A nanobody against ribosomal protein eS24

The site on small ribosomal subunit protein eS24 from Nanoarchaeota posed a problem of mixed chemistry. Its strands carried alternating acids and bases, while neighboring loops and helices presented leucine, valine and proline. A binder had to cover the greasy groups without stranding the charged ones. Nothing was assayed: all structures and effects on binding were model predictions.

Target sequence: MDIKILERRENKLLNREEVYAIADHRGEPTPKREDIKKKVAAMIGKSEDLIVVLKIISSYGLQRSKVILHVYNSKEDMMKVEPKYILKRNKIIQ

Starting nanobody: QVQLVETGGGLVQPGGSLRLSCTASGFNSDYYAMTWYRQAPGKQRELVAVIQLSTGYSNYTDSVRGRFTISRDNTKNMVYLQMNSLKPEDTAVYYCNVGYSDSWGQGTQVTVSS

The two are predicted to dock like this:
Amino acid sequence: MDIKILERRENKLLNREEVYAIADHRGEPTPKREDIKKKVAAMIGKSEDLIVVLKIISSYGLQRSKVILHVYNSKEDMMKVEPKYILKRNKIIQ
Amino acid sequence: QVQLVETGGGLVQPGGSLRLSCTASGFNSDYYAMTWYRQAPGKQRELVAVIQLSTGYSNYTDSVRGRFTISRDNTKNMVYLQMNSLKPEDTAVYYCNVGYSDSWGQGTQVTVSS
């Protein structure tokens, strides 16, 4: 899968970066959050444990997905801001 | 498609108050944050206030802290910015935005002038 980062928007009031990306996954199923998180972490030089995949928006039949991510300054900032069900979906909490 | 509509701007004297409203549609909103921005002529768009819609966590830029209050209506998918003790430096077009939208509304003009 290939990821292209379209925009990175700093939100200083939430101590995070809001990242917009396209995942091109021709010949593959829609990518898992874990795979996207690993690839974006490598691309931007950040730790995986500071990254939340908020949403994956797939186009039926197009093999492309829009991805919305949050990259936090610290784990403490993440736990303060992100809803619990998003943290669970990202396997950050049980 | 995300749609953002800002209302409530106007002309007000220094020390006055305004209440801005933001209506957002085209998304399921309870896990996003709604952010108010403002842009004065010739300046970059700057953050003003934020609220996390599901948790109610909120924060403000230092220049408005204690004067502005952000709030939400859980039943109407609306966010408000109550602006008190307005100063000429608060003059700007005010915008709301959700964190994943590349689209901006038209904004609402706030003018604070004697």

Residues were numbered sequentially along each chain, without an antibody numbering scheme. The starting nanobody, which reached the target with all three CDR loops, served as the first lead.

Round 1. With aspartate 30 to tyrosine in CDR1, the binder was predicted to bind more tightly and became the current lead. Asp30 had hydrogen-bonded to target Tyr85, whereas Tyr30 found no lasting partner. The benefit may have been indirect, since binder Gln52 gained a hydrogen bond to target Arg16 and binder Tyr32 moved onto target Ile68.

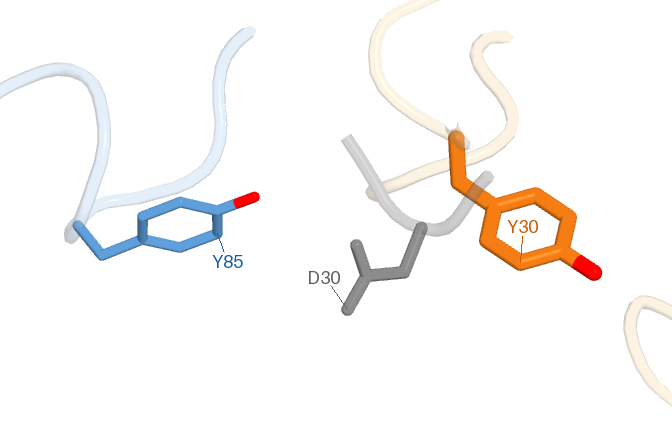
Aspartate 30 to tyrosine near target Tyr85, with the old side chain gray, the new one orange and target residues blue. These views use one predicted model apiece and draw its polar contacts as dashes; the description keeps to bonds found in a majority of the models.

Round 2. Valine 50 to leucine, glycine 99 to proline and tyrosine 100 to asparagine gave a far looser predicted binder than the current lead. Val50 in CDR2 had rested on target Leu13 and Leu14, and the backbones of CDR3 Gly99 and Tyr100 had bonded to target Arg9 and Tyr20. The variant could not be placed reliably, leaving the cause unresolved.

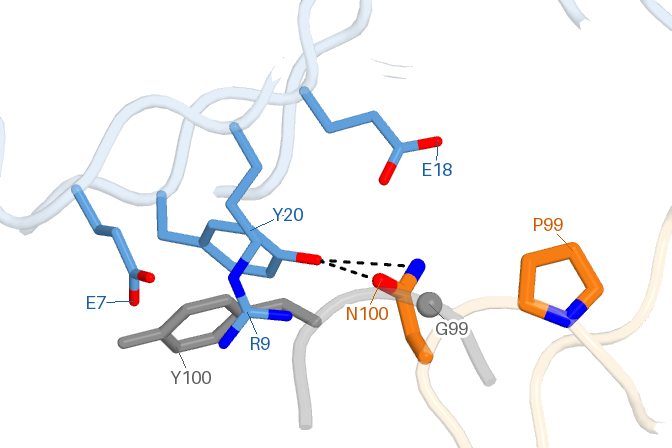
Tyrosine 100 to asparagine and glycine 99 to proline, with target Arg9 and Tyr20.

Round 3. When tyrosine 100 to serine was applied alone, predicted binding fell sharply. Tyr100 had both packed against target Tyr20 and bonded to it through the backbone. Ser100 did neither, only grazing target Glu18, Ile68 and His70. A small polar group probably covered too little of this strand surface.

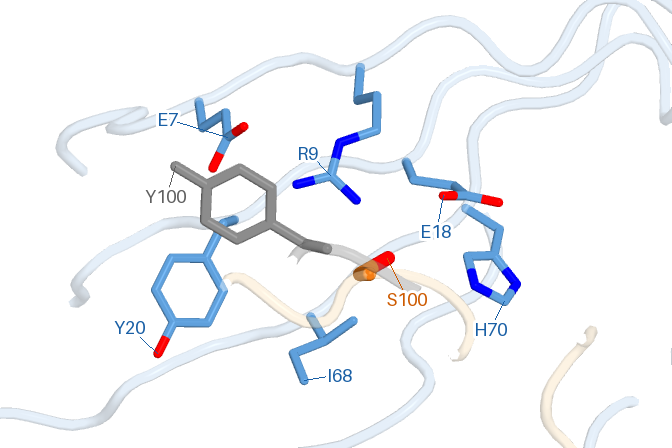
Tyrosine 100 to serine, with target Glu18, Tyr20, Ile68 and His70.

Round 4. Glutamine 52 to methionine in CDR2 was evaluated, and the prediction was unfavorable. Met52 kept the contact with target Val81 and added Leu14 and Pro83, but gave up the hydrogen bond to target Arg16. Extra nonpolar packing apparently did not repay the loss of a polar partner for that arginine.

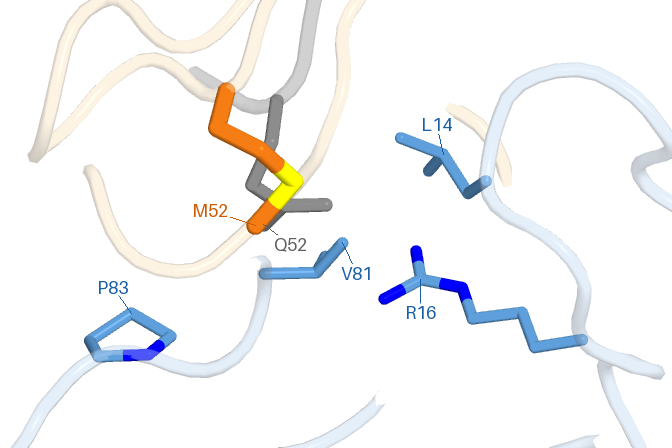
Glutamine 52 to methionine, with target Leu14, Arg16, Val81 and Pro83.

Round 5. The predicted affinity of the variant with tyrosine 31 to valine, alanine 33 to tyrosine and asparagine 97 to methionine came out far behind. In CDR1, Val31 lost the tyrosine's contacts with target Leu54 and Lys55, while bulky Tyr33 reached target Leu14, Val81 and Pro83. Met97 held nothing steadily. The binder shifted, perhaps to accommodate the new ring, and its Gln52 released target Arg16.

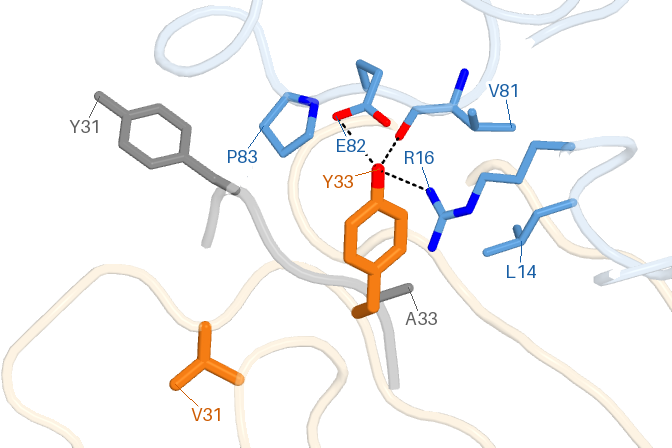
Alanine 33 to tyrosine and tyrosine 31 to valine near target Leu14, Val81 and Pro83, with the old binder overlaid on the new pose.

Round 6. With asparagine 59 to isoleucine and tyrosine 100 to leucine, the modelled binder appeared to bind far less tightly. No dependable pose emerged. Isoleucine could not reproduce the side-chain hydrogen bonding available to CDR2 Asn59, which had engaged the backbone of target Leu13, and leucine removed the ring lying on target Tyr20. Either could have mattered.

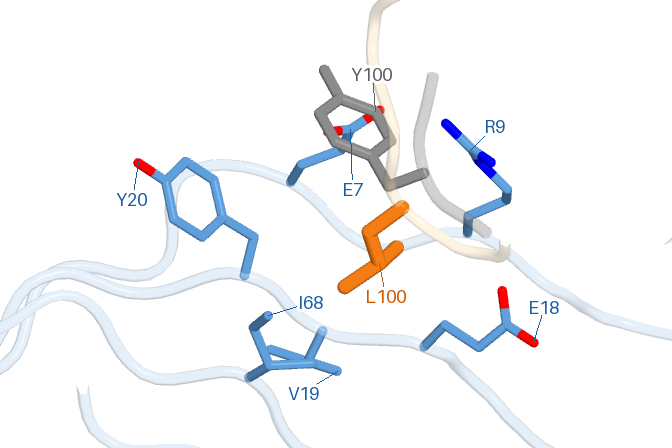
Tyrosine 100 to leucine, with target Glu18, Tyr20 and Ile68.

Round 7. Tyrosine 57 to phenylalanine, asparagine 59 to arginine and glycine 99 to proline yielded a looser predicted binder. Phe57 in CDR2 kept target Leu14 and Val81 but lost Lys80. Arg59 gave up the bond to target Leu13 and brought positive charge near that same lysine, plausibly a repulsion. Pro99 traded a backbone bond with target Arg9 for packing on Glu18.

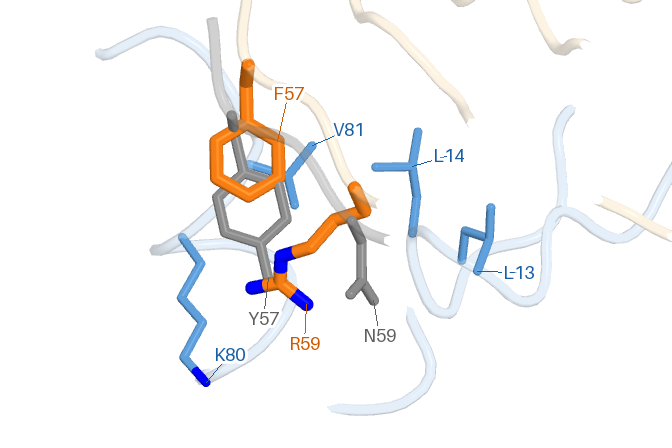
Tyrosine 57 to phenylalanine and asparagine 59 to arginine, with target Leu13, Leu14, Lys80 and Val81.

Round 8. On applying tyrosine 57 to asparagine and glycine 99 to leucine, computed binding dropped steeply. The mutations removed a ring from target Leu14, Lys80 and Val81 and added bulk where glycine had approached target Arg9. The placement was too uncertain to show which was costlier.

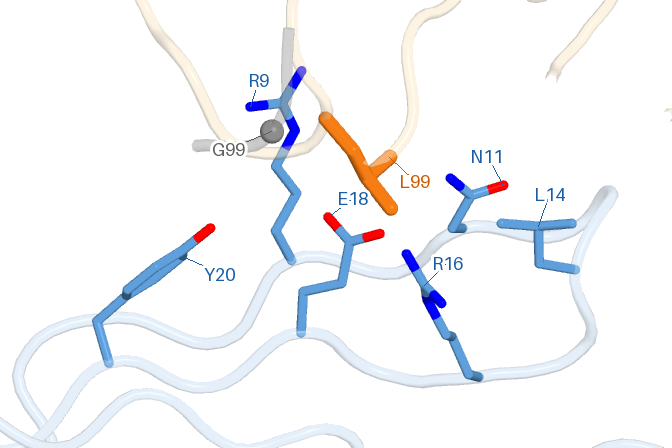
Glycine 99 to leucine near target Arg9, Glu18 and Tyr20, with the variant overlaid on the earlier pose.

Round 9. Tyrosine 100 to proline with aspartate 102 to asparagine drew a favorable prediction, and the variant became the current lead. Pro100 left target Tyr20 to pack against Glu7, Arg8 and Glu18, while Asn102 removed a negative charge beside target Glu7. Binder Thr35 and Asn97 regained hydrogen bonds to target Asn11 and Arg9. Unlike serine, proline may have stiffened CDR3 into another useful fit, though its effect could not be separated from the charge relief.

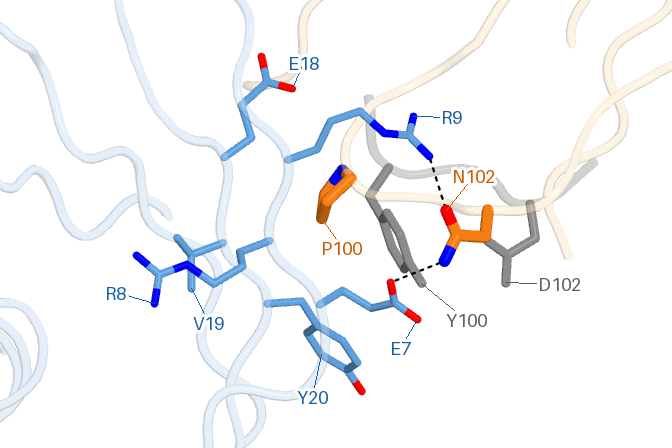
Tyrosine 100 to proline and aspartate 102 to asparagine, with target Glu7, Arg8, Arg9 and Glu18.

Round 10. For tyrosine 31 to phenylalanine, valine 50 to isoleucine and asparagine 102 to histidine, computed affinity trailed the current lead by a wide margin. Tyr31 had lain against target Leu54, Lys55, Tyr85 and Ile86, Val50 against the leucine loop, and Asn102 loosely by target Glu7 and Arg9. The changes looked modest, but left no trustworthy pose to explain the loss.

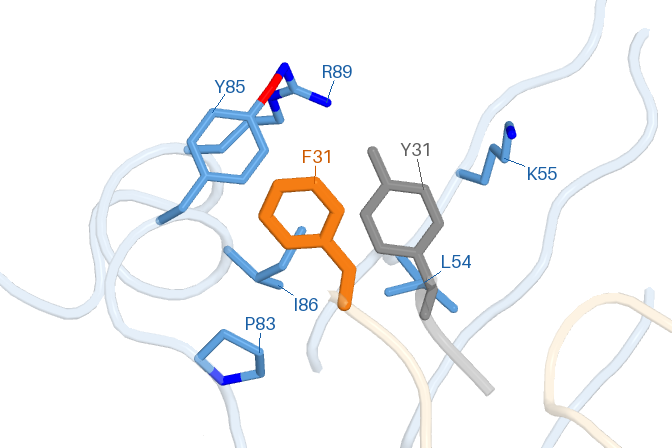
Tyrosine 31 to phenylalanine, with target Leu54, Lys55, Tyr85 and Ile86.

Round 11. With serine 54 to methionine and tyrosine 57 to isoleucine, predicted binding was about as tight as before, and the current lead was kept. Met54 in CDR2 extended its packing from target Pro83 to Tyr85, while Ile57 retained only target Val81. Gain and loss may have cancelled.

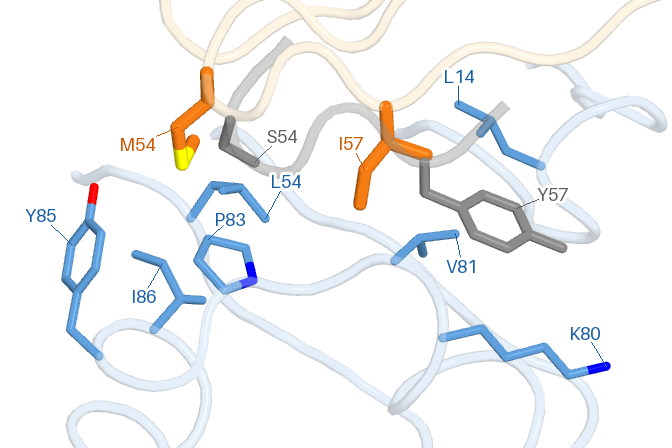
Tyrosine 57 to isoleucine and serine 54 to methionine, with target Val81, Pro83 and Tyr85.

Round 12. Alanine 33 to serine, serine 54 to asparagine and threonine 55 to serine produced a tighter predicted binder, which became the current lead. Ser33 added a hydrogen bond to target Glu18, which alanine had only brushed. Asn54 and Ser55 stayed on target Pro83, with Ser55 preserving the bond to the Val81 backbone. Binder Tyr30 now packed on target Ile57 and Lys66 and hydrogen-bonded to the lysine. Both CDR1 gains plausibly helped, but no mutation was tested alone.

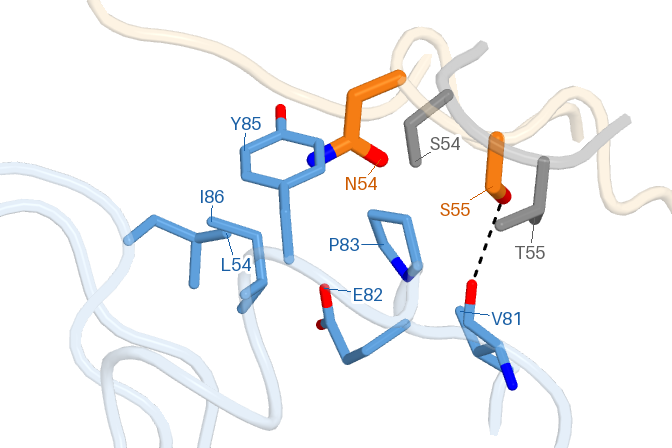
Threonine 55 to serine and serine 54 to asparagine, with target Val81, Glu82 and Pro83.

Round 13. When glutamine 52 to aspartate and tyrosine 57 to isoleucine were applied, predicted binding went far down. Gln52 had hydrogen-bonded to both Arg16 and Glu82 of the target. Asp52 formed a salt bridge with the arginine but faced the glutamate's like charge, suggesting that a neutral amide suited the pair better. Ile57 again touched only target Val81, and binder Ser33 lost target Glu18.

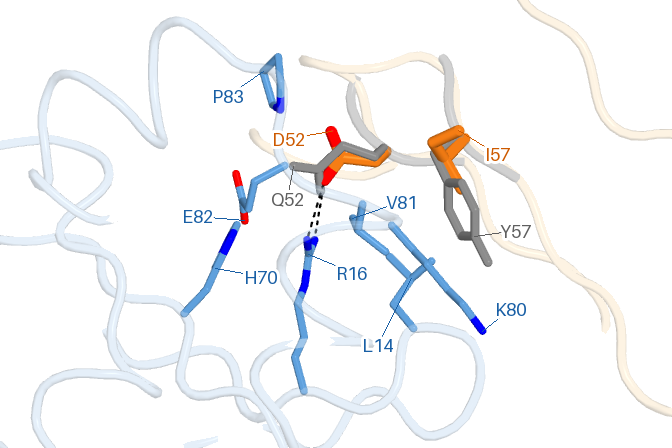
Glutamine 52 to aspartate and tyrosine 57 to isoleucine, with target Arg16, Val81 and Glu82.

Round 14. Asparagine 28 to threonine, tyrosine 30 to threonine and tyrosine 57 to isoleucine were evaluated together, and the computed effect was unfavorable. Position 28 stayed out of steady contact. Thr30, probably too short, lost target Ile57, Lys66 and Ile68, while binder Ile57 gave up target Leu14 and Lys80.

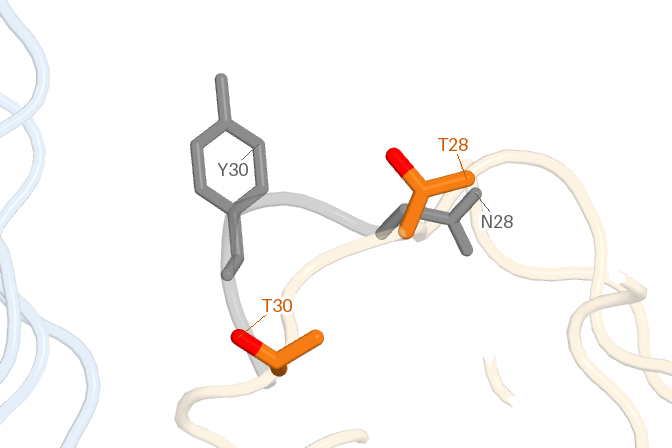
Tyrosine 30 to threonine and asparagine 28 to threonine, with the old binder overlaid on the new pose and no target residue near enough to draw.

Round 15. The expected affinity with tyrosine 30 to arginine and serine 101 to alanine came out behind. Arg30 packed on target Tyr20 and Ile68 but abandoned Ile57 and Lys66, the latter an unlikely partner for another cation. Ala101 in CDR3 kept the backbone bond to target Arg9, so suspicion fell mainly on position 30.

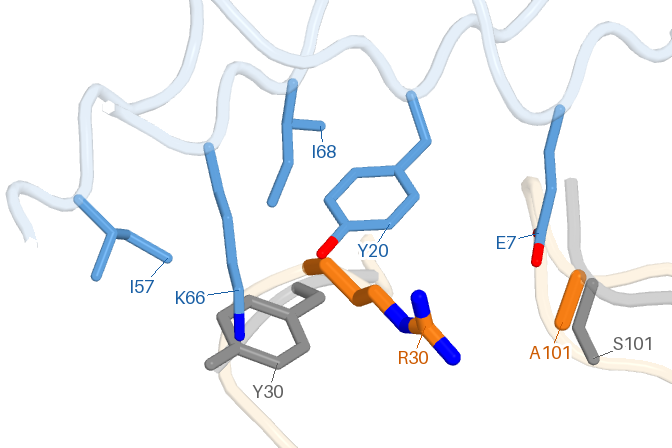
Tyrosine 30 to arginine and serine 101 to alanine, with target Tyr20, Ile57, Lys66 and Ile68.

Round 16. With tyrosine 30 to serine and serine 101 to arginine, the binder was predicted to hold less tightly. Ser30 made no sustained contact. Arg101 formed a salt bridge with target Glu7 and packed on Tyr20, but its backbone bond to Arg9 disappeared, as did binder Tyr31's bond to target Glu7. The new ion pair apparently did not cover these losses.

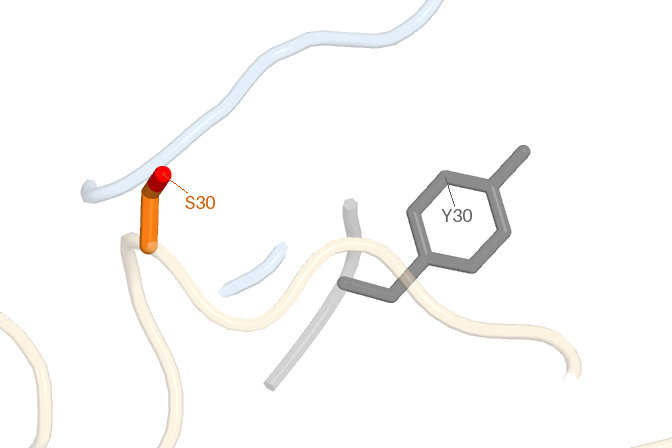
Tyrosine 30 to serine, with the old binder overlaid on the new pose and no target residue within drawing range.

Round 17. Tyrosine 57 to arginine and serine 101 to aspartate gave a much looser predicted binder. Arg57 bonded to the backbone of target Lys80 but left Leu14, and Asp101 kept the backbone bond to target Arg9. Binder Tyr30 also lost target Ile57 and Lys66. The added charges may have unsettled the fit, though the local contacts hardly explained so large a drop.

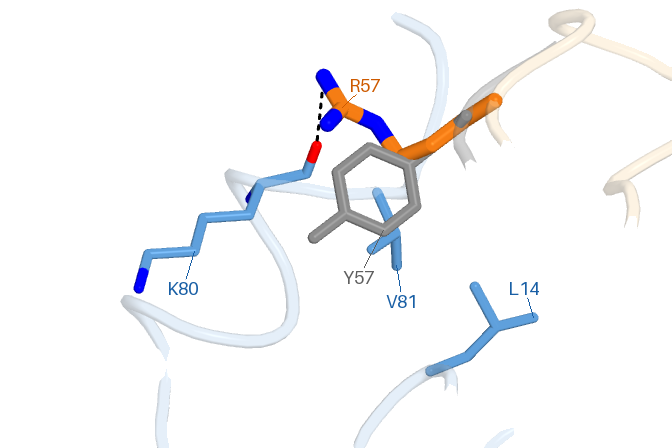
Tyrosine 57 to arginine, with target Leu14, Lys80 and Val81.

Round 18. After tyrosine 32 to alanine and serine 33 to methionine, modelled binding fell heavily, and the pose became unreliable. Alanine removed the ring that had covered target Leu54, Ile68 and His70. Methionine replaced the hydroxyl serving target Glu18 with a longer, nonpolar chain. Either change could have undermined CDR1.

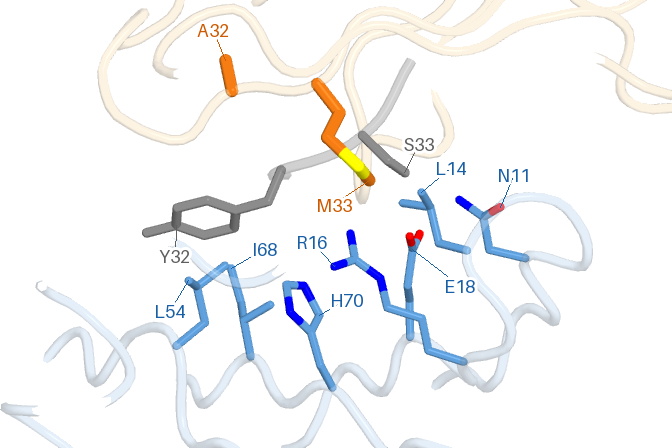
Serine 33 to methionine and tyrosine 32 to alanine, with target Glu18, Leu54, Ile68 and His70.

The best design was that of round 12, carrying forward the mutations of rounds 1 and 9. It was predicted to bind far better than the starting nanobody, with a confidently modelled interface.

Final sequence: QVQLVETGGGLVQPGGSLRLSCTASGFNSYYYSMTWYRQAPGKQRELVAVIQLNSGYSNYTDSVRGRFTISRDNTKNMVYLQMNSLKPEDTAVYYCNVGPSNSWGQGTQVTVSS

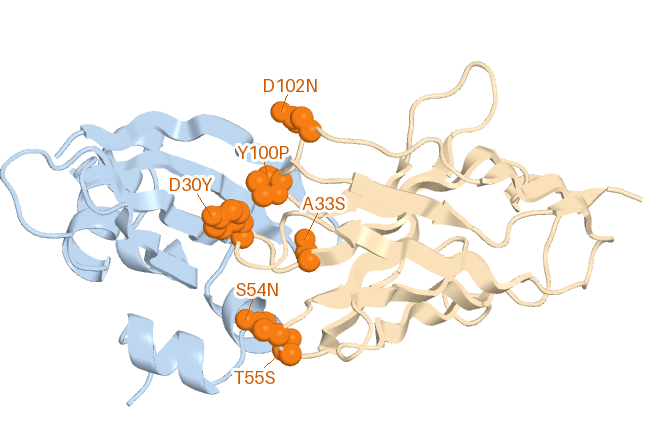
The final complex, with the target pale blue, the binder pale orange and side chains differing from the start as orange spheres.

The predictions favored aromatic cover over the target's nonpolar patches: binder Tyr30 on target Ile57, Lys66 and Ile68, Tyr32 on target Leu54, Ile68 and His70, and Tyr57 on target Leu14, Lys80 and Val81. Isoleucine at 57 broke even only alongside Met54. Binder Leu47 and Val50 covered the loop around target Leu13.

Opposite the target's charges, they favored neutral hydrogen-bonding groups: Tyr31 for target Glu7, Ser33 for target Glu18, Gln52 between target Arg16 and Glu82, and Asn97 and Asn102 for target Arg9, with Pro100 packed alongside. Binder Ser55 and Asn59 secured exposed target backbone.

They disfavored like charges near target Glu7, Lys80 or Glu82, methionine at 52, serine at 100, shorter side chains at 30 or 32, and bulk at 33 or 99. Only the preferences at 52 and 100 among these came from single mutations, so the rest remained inferences from combined changes.